The target is an ADP ribosyltransferase domain-containing protein from Actinopolyspora mortivallis, and the sequence used may be a single domain of it.

Target sequence: MALRRYVGEDASTINDTLRNGDAFDREYMSREVEHLRNALDNMPTPENPVVYRDLHVAPENLSKLLDRYVPGETVTEPGFTSASKDLPPEMFGDQPGFERVRMIIDEPKNAVDLEKLNPDEREVLWKNDHRFAVDEVTRDSDGNLKIRLTDVGQKGE

The starting design was a helical minibinder of 89 residues.

Starting sequence: MSNFSRDDRAIILAIIMALAQEVKDDEELMEILDEQVEELLASFKGEGEEKEVLEALENIKNKMIEKGIGEEKYSSLDFAYNILKKVFN

Backbone model:
Amino acid sequence: MALRRYVGEDASTINDTLRNGDAFDREYMSREVEHLRNALDNMPTPENPVVYRDLHVAPENLSKLLDRYVPGETVTEPGFTSASKDLPPEMFGDQPGFERVRMIIDEPKNAVDLEKLNPDEREVLWKNDHRFAVDEVTRDSDGNLKIRLTDVGQKGE
Amino acid sequence: MSNFSRDDRAIILAIIMALAQEVKDDEELMEILDEQVEELLASFKGEGEEKEVLEALENIKNKMIEKGIGEEKYSSLDFAYNILKKVFN
């Protein structure tokens, strides 16, 4: 049963646990995370030279994001990270009170390509603990935050 | 109008894709997975029956158990189930 694998008031998603859980919760999930990681190794990689990850970030979380995404440094993302092959304008649709962030991710050579299953979204996915080099952090003329990243590799590689 | 984060949607799809690789020679399971992909895509668009998708994931898991497939190959279905159940709340 899915419920027996979680502790706490509510069931947590895998990314909630990886990003926000304590060491006990992460260790509890570690075998299942490893199985998912191994399964992703059998999937095709995208051919795209660049992919996009758009976020709406609550103002209280923006400083934490910018503390991690520092030009010249490498960020490790503890969760499984998705991005889109497409740059749709509607992705910046208004969400009142939230900051718009676009991550532009170069050379997604370590992602897996999910387009076969969902051609409408044309998504890619990285395993958890993936590292990205932060190349640039800027704002455009509309005030949207732009973060340019390069796919580096998995933690420990 | 989906309540899914994009990461959660991608994780669910990756789990289904991984299961398809594990059971690609079992026509019955592959038909079930194909139907669930269509229902999941509709659910991501705010269409379809969310409860039926949860029940279908349990049916896939039970069918894999019935066929003697090891837990390490379907334990990730618990992640997909938990994501969907959280989104439905």
């Amino acid at each position: 049963m899915a419920l027996r694998r979680y502790v706490g008031e509510d069931a947590s998603t895998i990314n909630d646990t990886l990003r926000n859980g304590d060491a006990f919760d992460r260790e509890y999930m570690s075998r299942e995370v490893e199985h998912l990681r191994n399964a992703l190794d059998n999937m095709p990689t995208p051919e795209n030279p660049v992919v996009y990850r758009d976020l709406h970030v609550a103002p209280e979380n923006l400083s934490k994001l910018l503390d991690r995404y520092v030009p010249g440094e490498t960020v490790t993302e503890p969760g499984f990270t998705s991005a889109s092959k497409d740059l749709p304008p509607e992705m910046f649709g208004d969400q009142p009170g939230f900051e718009r962030v676009r991550m532009i991710i170069d050379e997604p050579k370590n992602a897996v390509d999910l387009e076969k299953l969902n051609p409408d979204e044309r998504e890619v996915l990285w395993k958890n603990d993936h590292r990205f080099a932060v190349d640039e952090v800027t704002r455009d003329s509309d005030g949207n935050l732009k973060i340019r990243l390069t796919d580096v590799g998995q933690k420990g590689e | 109008m989906s309540n899914f984060s994009r990461d959660d949607r991608a994780i669910i799809l990756a789990i289904i894709m991984a299961l398809a690789q594990e059971v690609k020679d079992d026509e019955e399971l592959m038909e079930i997975l194909d139907e669930q992909v269509e229902e999941l895509l509709a659910s991501f668009k705010g269409e379809g029956e969310e409860k039926e998708v949860l029940e279908a994931l349990e049916n896939i898991k039970n069918k894999m158990i019935e066929k003697g497939i090891g837990e390490e190959k379907y334990s990730s279905l618990d992640f997909a189930y938990n994501i969907l159940k959280k989104v439905f709340n």

The site combined a hydrophobic surface, including the target's Ile14, Leu36, Met43, Phe80, Leu117 and Leu125, with charged residues such as Arg53, Asp120, Glu121 and Glu123. The binder met it mainly through helices 1 and 4, with some contacts from helix 2.

All structures and binding effects described here were predicted by computer, not measured in a laboratory. Each variant was built on and compared with the best design so far, called the reference. Changes were always made in the binder, and were carried forward only when the variant became the reference.

## Variant 1: Glu72 and Tyr81

Two changes were made in helix 4: Glu72 to Phe and Tyr81 to Phe. Glu72 had grazed the target's His35, and Tyr81 had no lasting target contact. The variant was a poorer predicted binder. Neither phenylalanine engaged the target, the pose shifted, and the binder's Ile11 lost the target's Ile14. The effect could not be assigned to either change alone.

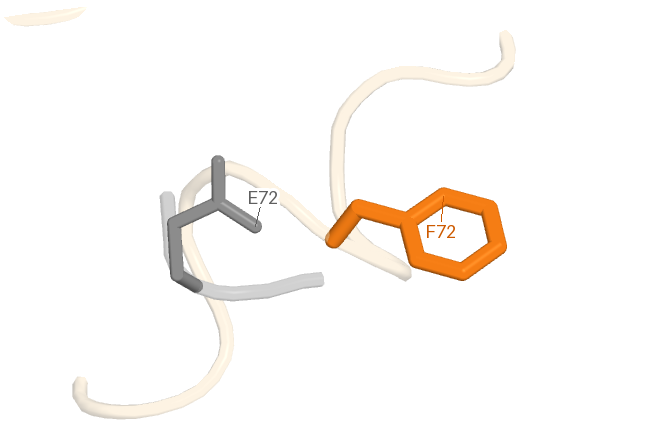
Glu72 to Phe, with the old side chain gray and the new one orange; target residues, blue in these close-ups, are too distant to appear. Only one of the repeated predictions is pictured each time, with dashes for its possible hydrogen bonds; some don't hold up in repeat predictions, and the text doesn't count them.

## Variant 2: Arg9

Arg9 to Tyr replaced a helix 1 residue that formed salt bridges with the target's Glu121 and Glu123. This change was expected to hurt. Tyrosine hydrogen-bonded to the target's Asn118 and lay against Glu121, but a neutral ring was probably a weak substitute for a positive charge beside two carboxylates.

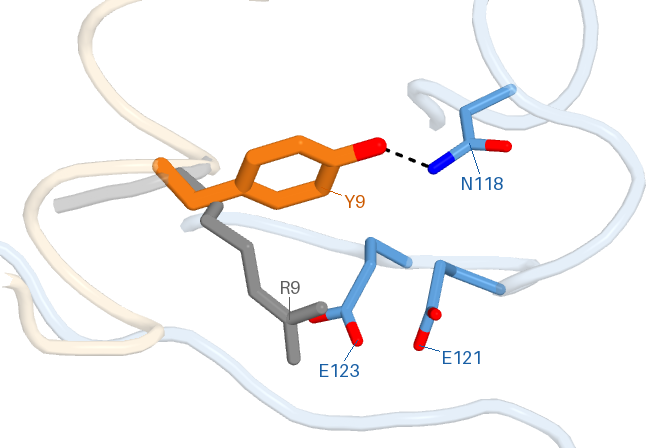
Arg9 to Tyr, with the target's Asn118, Glu121 and Glu123.

## Variant 3: Asp7

Asp7, in helix 1, was changed to Leu. It had made a salt bridge with the target's Arg53 and hydrogen bonds to both the side chain and backbone of Ser82. The result was a far poorer predicted binder, with no reliable pose. Leucine's side chain can make none of these bonds, which suggested that this polar cluster helped anchor the binder.

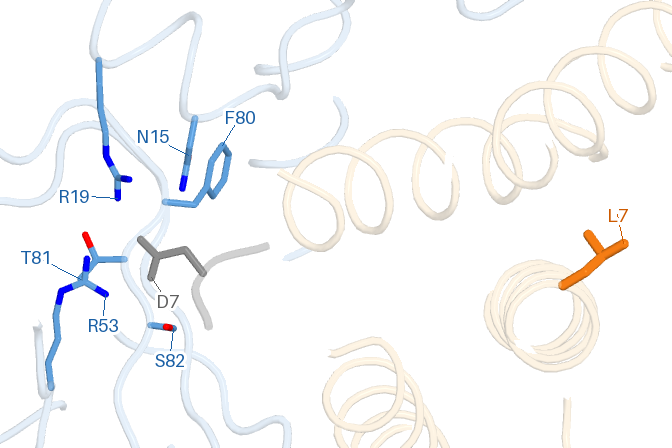
Asp7 to Leu, laid onto the earlier pose, with target residues including Arg53 and Ser82.

## Variant 4: Asp8 and Lys61

Asp8 to Gly in helix 1 came with Lys61 to Gln in helix 3. Asp8 had only brushed the target's Thr13, and Lys61 held no target contact. Together they were expected to hurt greatly. Gly8 just reached the target's Asp10 and Ser12, and in a shifted pose the binder lost packing on Ile14 and Met29. Glycine may have loosened the helix, though its effect was not isolated.

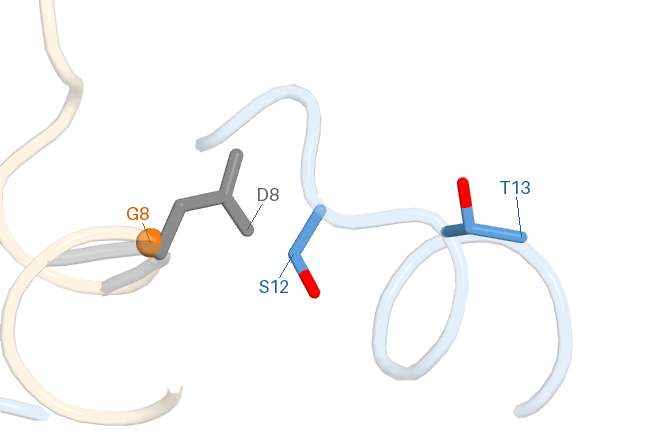
Asp8 to Gly, with the target's Ser12 and Thr13.

## Variant 5: Ala14

Ala14 to Phe enlarged a helix 1 residue in light contact with the target's Leu40, Met43, Leu114 and Leu125. This variant was a much poorer predicted binder. No trustworthy pose emerged. Although the surroundings were hydrophobic, they probably left too little room for a ring.

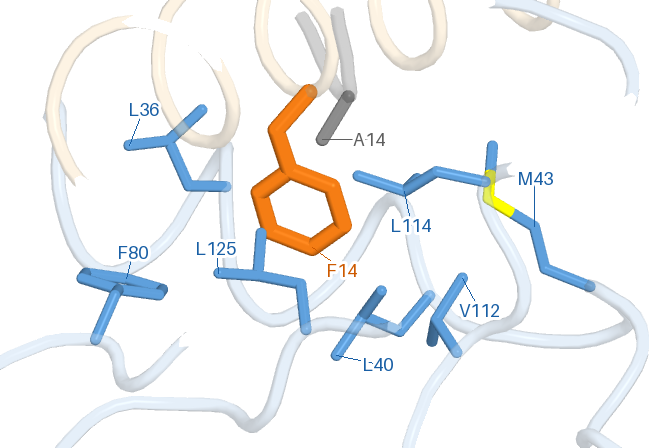
Ala14 to Phe, with target residues including Leu40, Met43, Leu114 and Leu125.

## Variant 6: Asp7

Asp7 to Glu lengthened the side chain bonded to the target's Arg53 and Ser82. The change was expected to hurt. Glutamate kept the salt bridge and the bond to the Ser82 backbone, and added one to the target's Asn15, but lost the bond to the Ser82 side chain. Taken with the leucine result, this suggested that both charge and reach mattered.

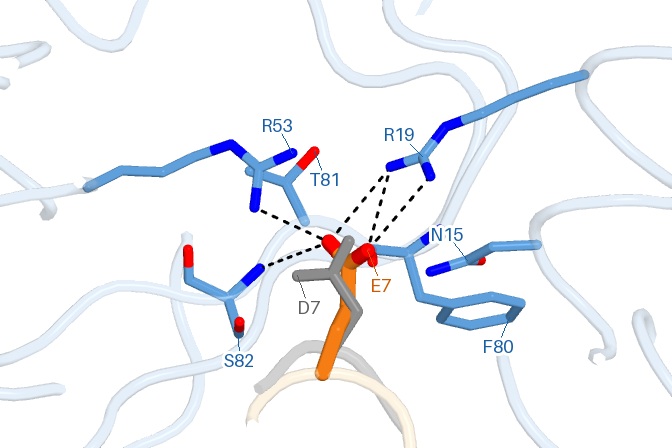
Asp7 to Glu, with target residues including Asn15, Arg53 and Ser82.

## Variant 7: Lys51 and Ile69

Lys51 to Asn in helix 3 was paired with Ile69 to Val in a loop. Neither original residue had a persistent target contact. The variant was a better predicted binder and became the reference, carrying both changes forward.

The new residues did not engage the target either. Elsewhere, the binder's Glu71 gained a salt bridge to the target's Arg31 and its Ser76 a hydrogen bond to Glu32, while its Arg9 lost the bridge to Glu121. Any benefit was presumably indirect, and the contacts did not reveal which change supplied it.

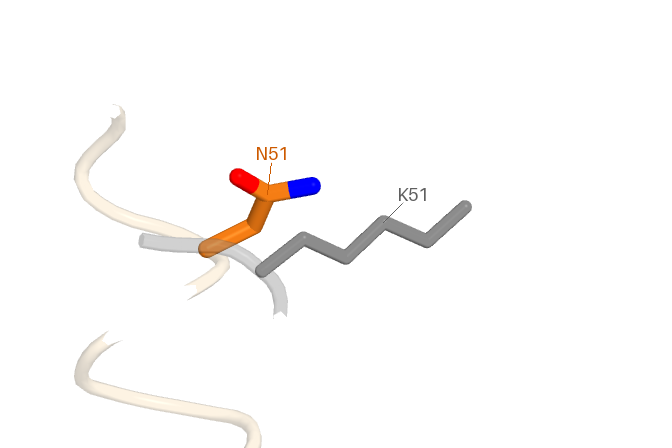
Lys51 to Asn, with no target residue near enough to be drawn.

## Variant 8: Phe79

Phe79 to Trp altered a helix 4 residue resting on the target's Tyr28, Met29 and Glu32. A poorer predicted binder resulted. Tryptophan kept Met29 and Glu32 but traded Tyr28 for Ile14. The pose moved, and the binder's Ser5 and Asp8 lost the target's Ser12, suggesting that the larger ring fitted only by displacing the binder.

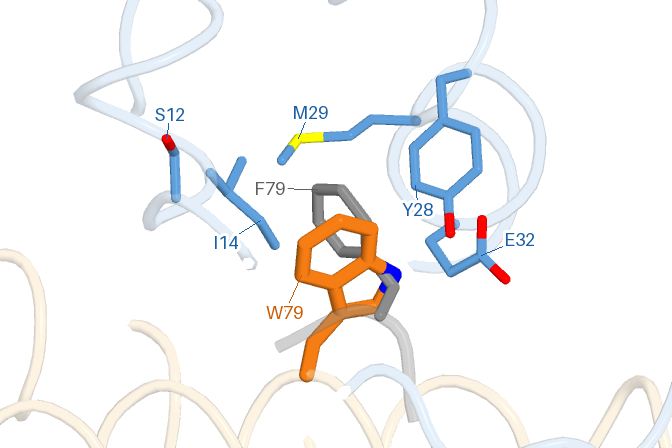
Phe79 to Trp, with target residues including Ile14, Tyr28, Met29 and Glu32.

## Variant 9: Ala80

Ala80, in helix 4 and scarcely in contact with the target's Ile14, was changed to Val. This was expected to help, and the variant became the reference. Valine packed against Ile14, probably filling a small hydrophobic gap. The binder's Ser76 exchanged its hydrogen bonds to the target's Glu32 for one to the Leu36 backbone. Its Met17 and Ala18 gained packing on the target's Pro44 and Ala39, respectively, while the bridge from its Glu71 disappeared.

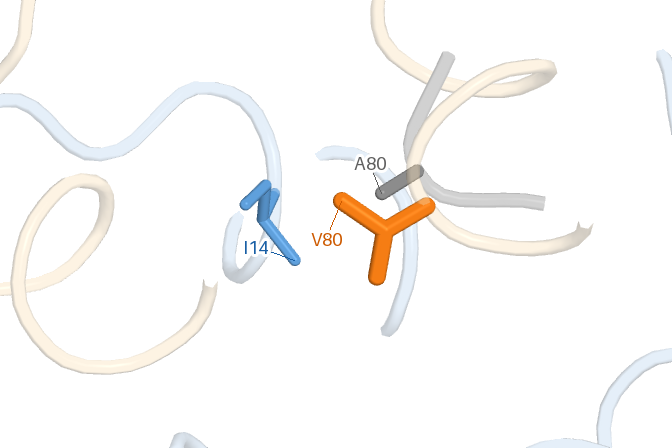
Ala80 to Val, with the target's Ile14.

## Variant 10: Ala18 and Glu55

Ala18 to Leu in helix 1 accompanied Glu55 to Lys in helix 3. Ala18 had sat against the target's Ala39, while Glu55 had no regular target contact. The pair gave a far poorer predicted binder. Leu18 still met Ala39, but the binder's Met17 lost the target's Pro44 and its Ser76 lost Leu36. Crowding by leucine was plausible, although the charge reversal could also have contributed.

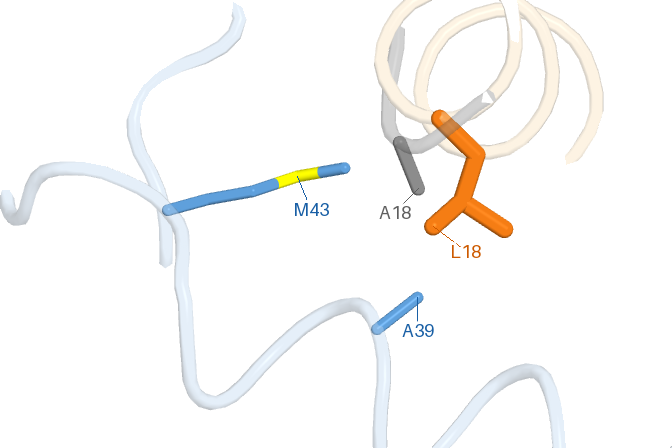
Ala18 to Leu, with the target's Ala39 and Met43.

## Variant 11: Lys73

Lys73 to Phe changed a helix 4 residue with no stable target contact. It was expected to hurt substantially. The ring reached the target's His35, but the binder's Ser76 lost Leu36 and its Ile83 lost Ile14. The new contact may have come at the cost of seating helix 4 properly.

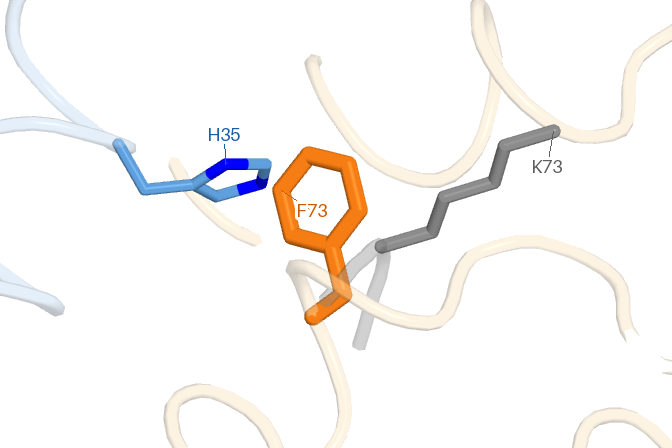
Lys73 to Phe, with the target's His35.

## Variant 12: Asp8

Asp8 was changed to Glu. In the current reference, Asp8 nestled against the target's Ser12, Thr13 and Ile14, hydrogen-bonding to Ser12 and to the backbone of the other two. The variant was a much poorer predicted binder. Glutamate still touched Ser12 and Thr13 but made none of those bonds. The network probably required a short carboxylate, which glycine had also lacked.

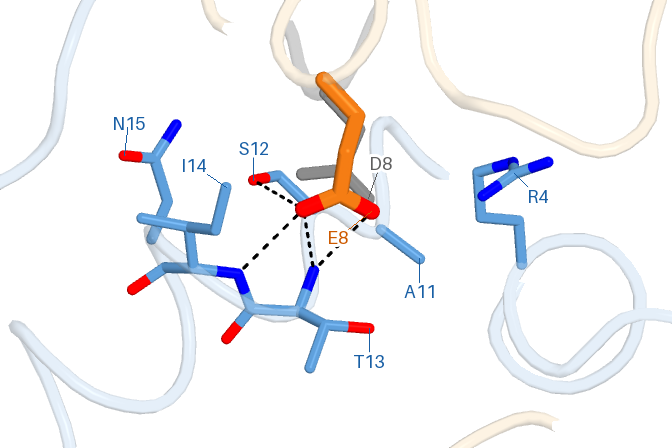
Asp8 to Glu, with target residues including Ser12, Thr13 and Ile14.

## Variant 13: Arg6

Arg6 to Leu replaced the helix 1 residue that formed salt bridges with the target's Glu121 and Glu123. This was expected to hurt severely. Both bridges vanished, and Leu6 made only a backbone hydrogen bond to the target's Ser82. The binder shifted and lost its hold on Ser12, so the arginine's charge had probably helped position helix 1.

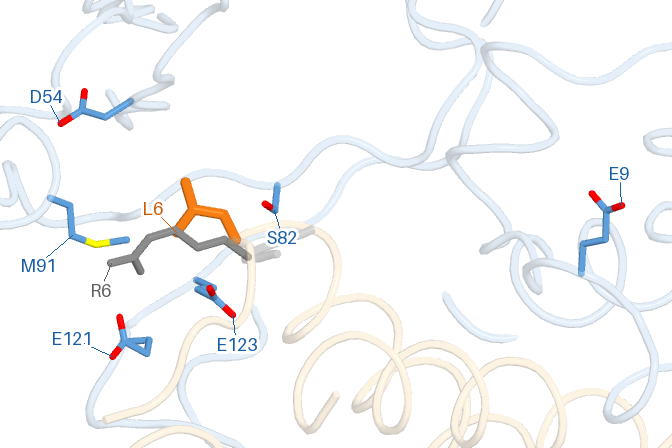
Arg6 to Leu, with target residues including Ser82, Glu121 and Glu123.

## Variant 14: Ala14

Ala14 to Val added modest bulk where alanine lightly met the target's Leu40, Met43, Leu114 and Leu125. The outcome was a far poorer predicted binder. Valine packed on the target's Leu36, Leu40, Met43 and Leu114, yet the pose shifted and the binder's Ser5 and Asp8 left Ser12. As with phenylalanine, the likely problem was lack of space.

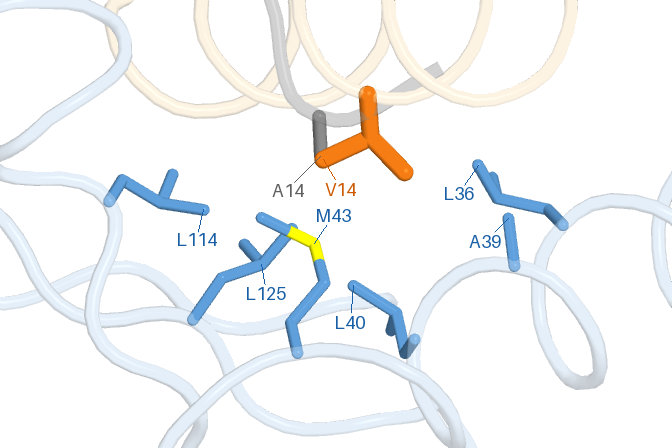
Ala14 to Val, with target residues including Leu36, Leu40, Met43 and Leu114.

## Variant 15: Met17 and Phe79

Met17 to Leu in helix 1 was combined with Phe79 to Trp. Met17 had contacted the target's Met43, Pro44 and Leu117, and Phe79 its Leu18, Tyr28, Met29 and Glu32. The combination was expected to hurt greatly. Leu17 retained only Met43, and Trp79 only Tyr28 and Met29. Both seemed to fit less well, but only tryptophan had been tried alone, on an earlier reference.

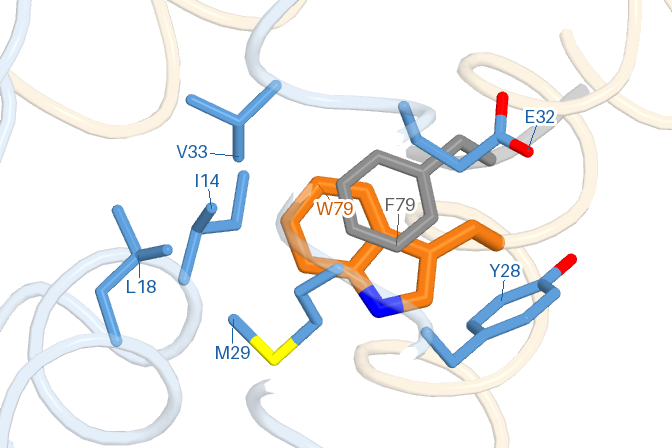
Phe79 to Trp, with target residues including Leu18, Tyr28, Met29 and Glu32.

## Variant 16: Phe88

Phe88 to Tyr added a hydroxyl to a helix 4 residue that skimmed the target's Thr13. Predicted binding was about the same, and the reference was kept. Tyrosine packed on Thr13 and hydrogen-bonded to it and to the target's Arg4. These gains may have been offset as the binder's Ser5 lost the target's Ser12 and its Ile15 lost Leu36.

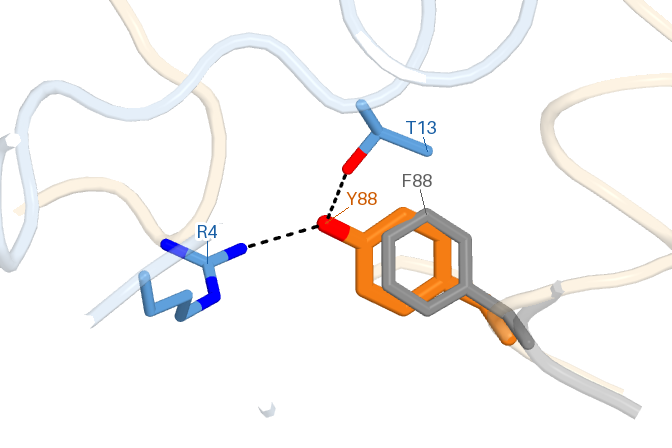
Phe88 to Tyr, with the target's Arg4 and Thr13.

## Variant 17: Phe79 and Lys86

Phe79 to Val and Lys86 to Leu both lay in helix 4. Phe79 had covered the target's Leu18, Tyr28, Met29 and Glu32, and Lys86 its Ala23 and Phe24. This variant was a far poorer predicted binder. In an altered pose, Val79 touched the target's Ile14 and Glu32, while Leu86 moved to Ala11, Ser12 and Thr13. Valine was perhaps too small to replace the ring, but the two effects could not be separated.

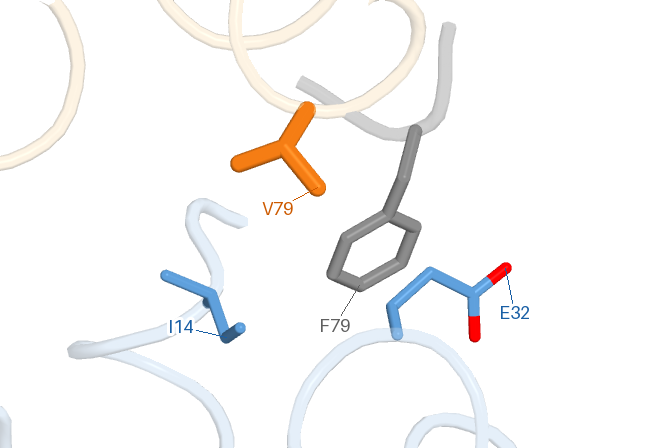
Phe79 to Val, with the target's Ile14 and Glu32.

## Variant 18: Ile11 and Ala14

Ile11 to Glu and Ala14 to Val were made together in helix 1. Ile11 had packed against the target's Ile14, Phe80 and Leu125, and Ala14 had lightly touched its Leu40, Met43, Leu114 and Leu125. The pair was expected to hurt badly. The pose shifted, with Glu11 leaving Phe80 and Leu125 and hydrogen-bonding to the backbone of the target's Ile14 and Asn15. Val14 met Leu40 and Leu125. A charge probably suited this hydrophobic patch poorly, though valine alone had already caused a large predicted loss.

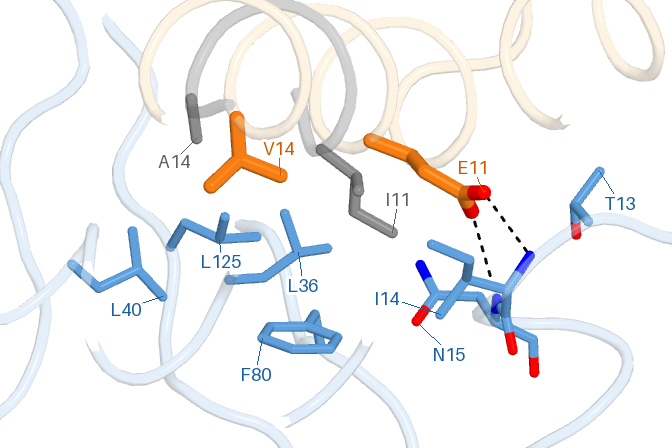
Ile11 to Glu and Ala14 to Val, with target residues including Ile14, Asn15, Leu40, Phe80 and Leu125.

## The final design

The best design was variant 9, carrying Lys51 to Asn, Ile69 to Val and Ala80 to Val. It was a far better predicted binder than the starting design, with a confidently modelled interface.

Final sequence: MSNFSRDDRAIILAIIMALAQEVKDDEELMEILDEQVEELLASFKGEGEENEVLEALENIKNKMIEKGVGEEKYSSLDFVYNILKKVFN

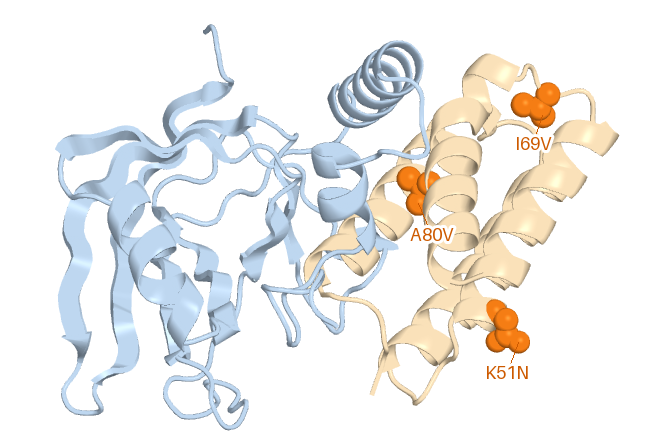
The final complex, with the target pale blue, the binder pale orange and side chains that differ from the start as orange spheres.

## What the target wanted

The predictions favored precise polar anchors on binder helix 1: Arg6 for the target's Glu121 and Glu123, Asp7 for its Arg53 and Ser82, and Asp8 for its Ser12 and neighboring backbone. Even glutamate did not substitute for either aspartate. Arg9 was also preferred to tyrosine, although its salt bridges were absent from the final interface.

They also favored closely fitted hydrophobic side chains: a small alanine at binder position 14, Phe79 against the target's Leu18, Tyr28, Met29 and Glu32, and Val80 against its Ile14. The binder's Ile11, Met17 and Ala18 added packing, but were changed only in pairs, so their individual importance was less certain. Position 88 accepted either phenylalanine or tyrosine.

The changes to avoid, by these predictions, were removing or lengthening the polar anchors, enlarging positions 14 or 79, and putting phenylalanine at position 73. A new contact was seldom enough when established ones were lost.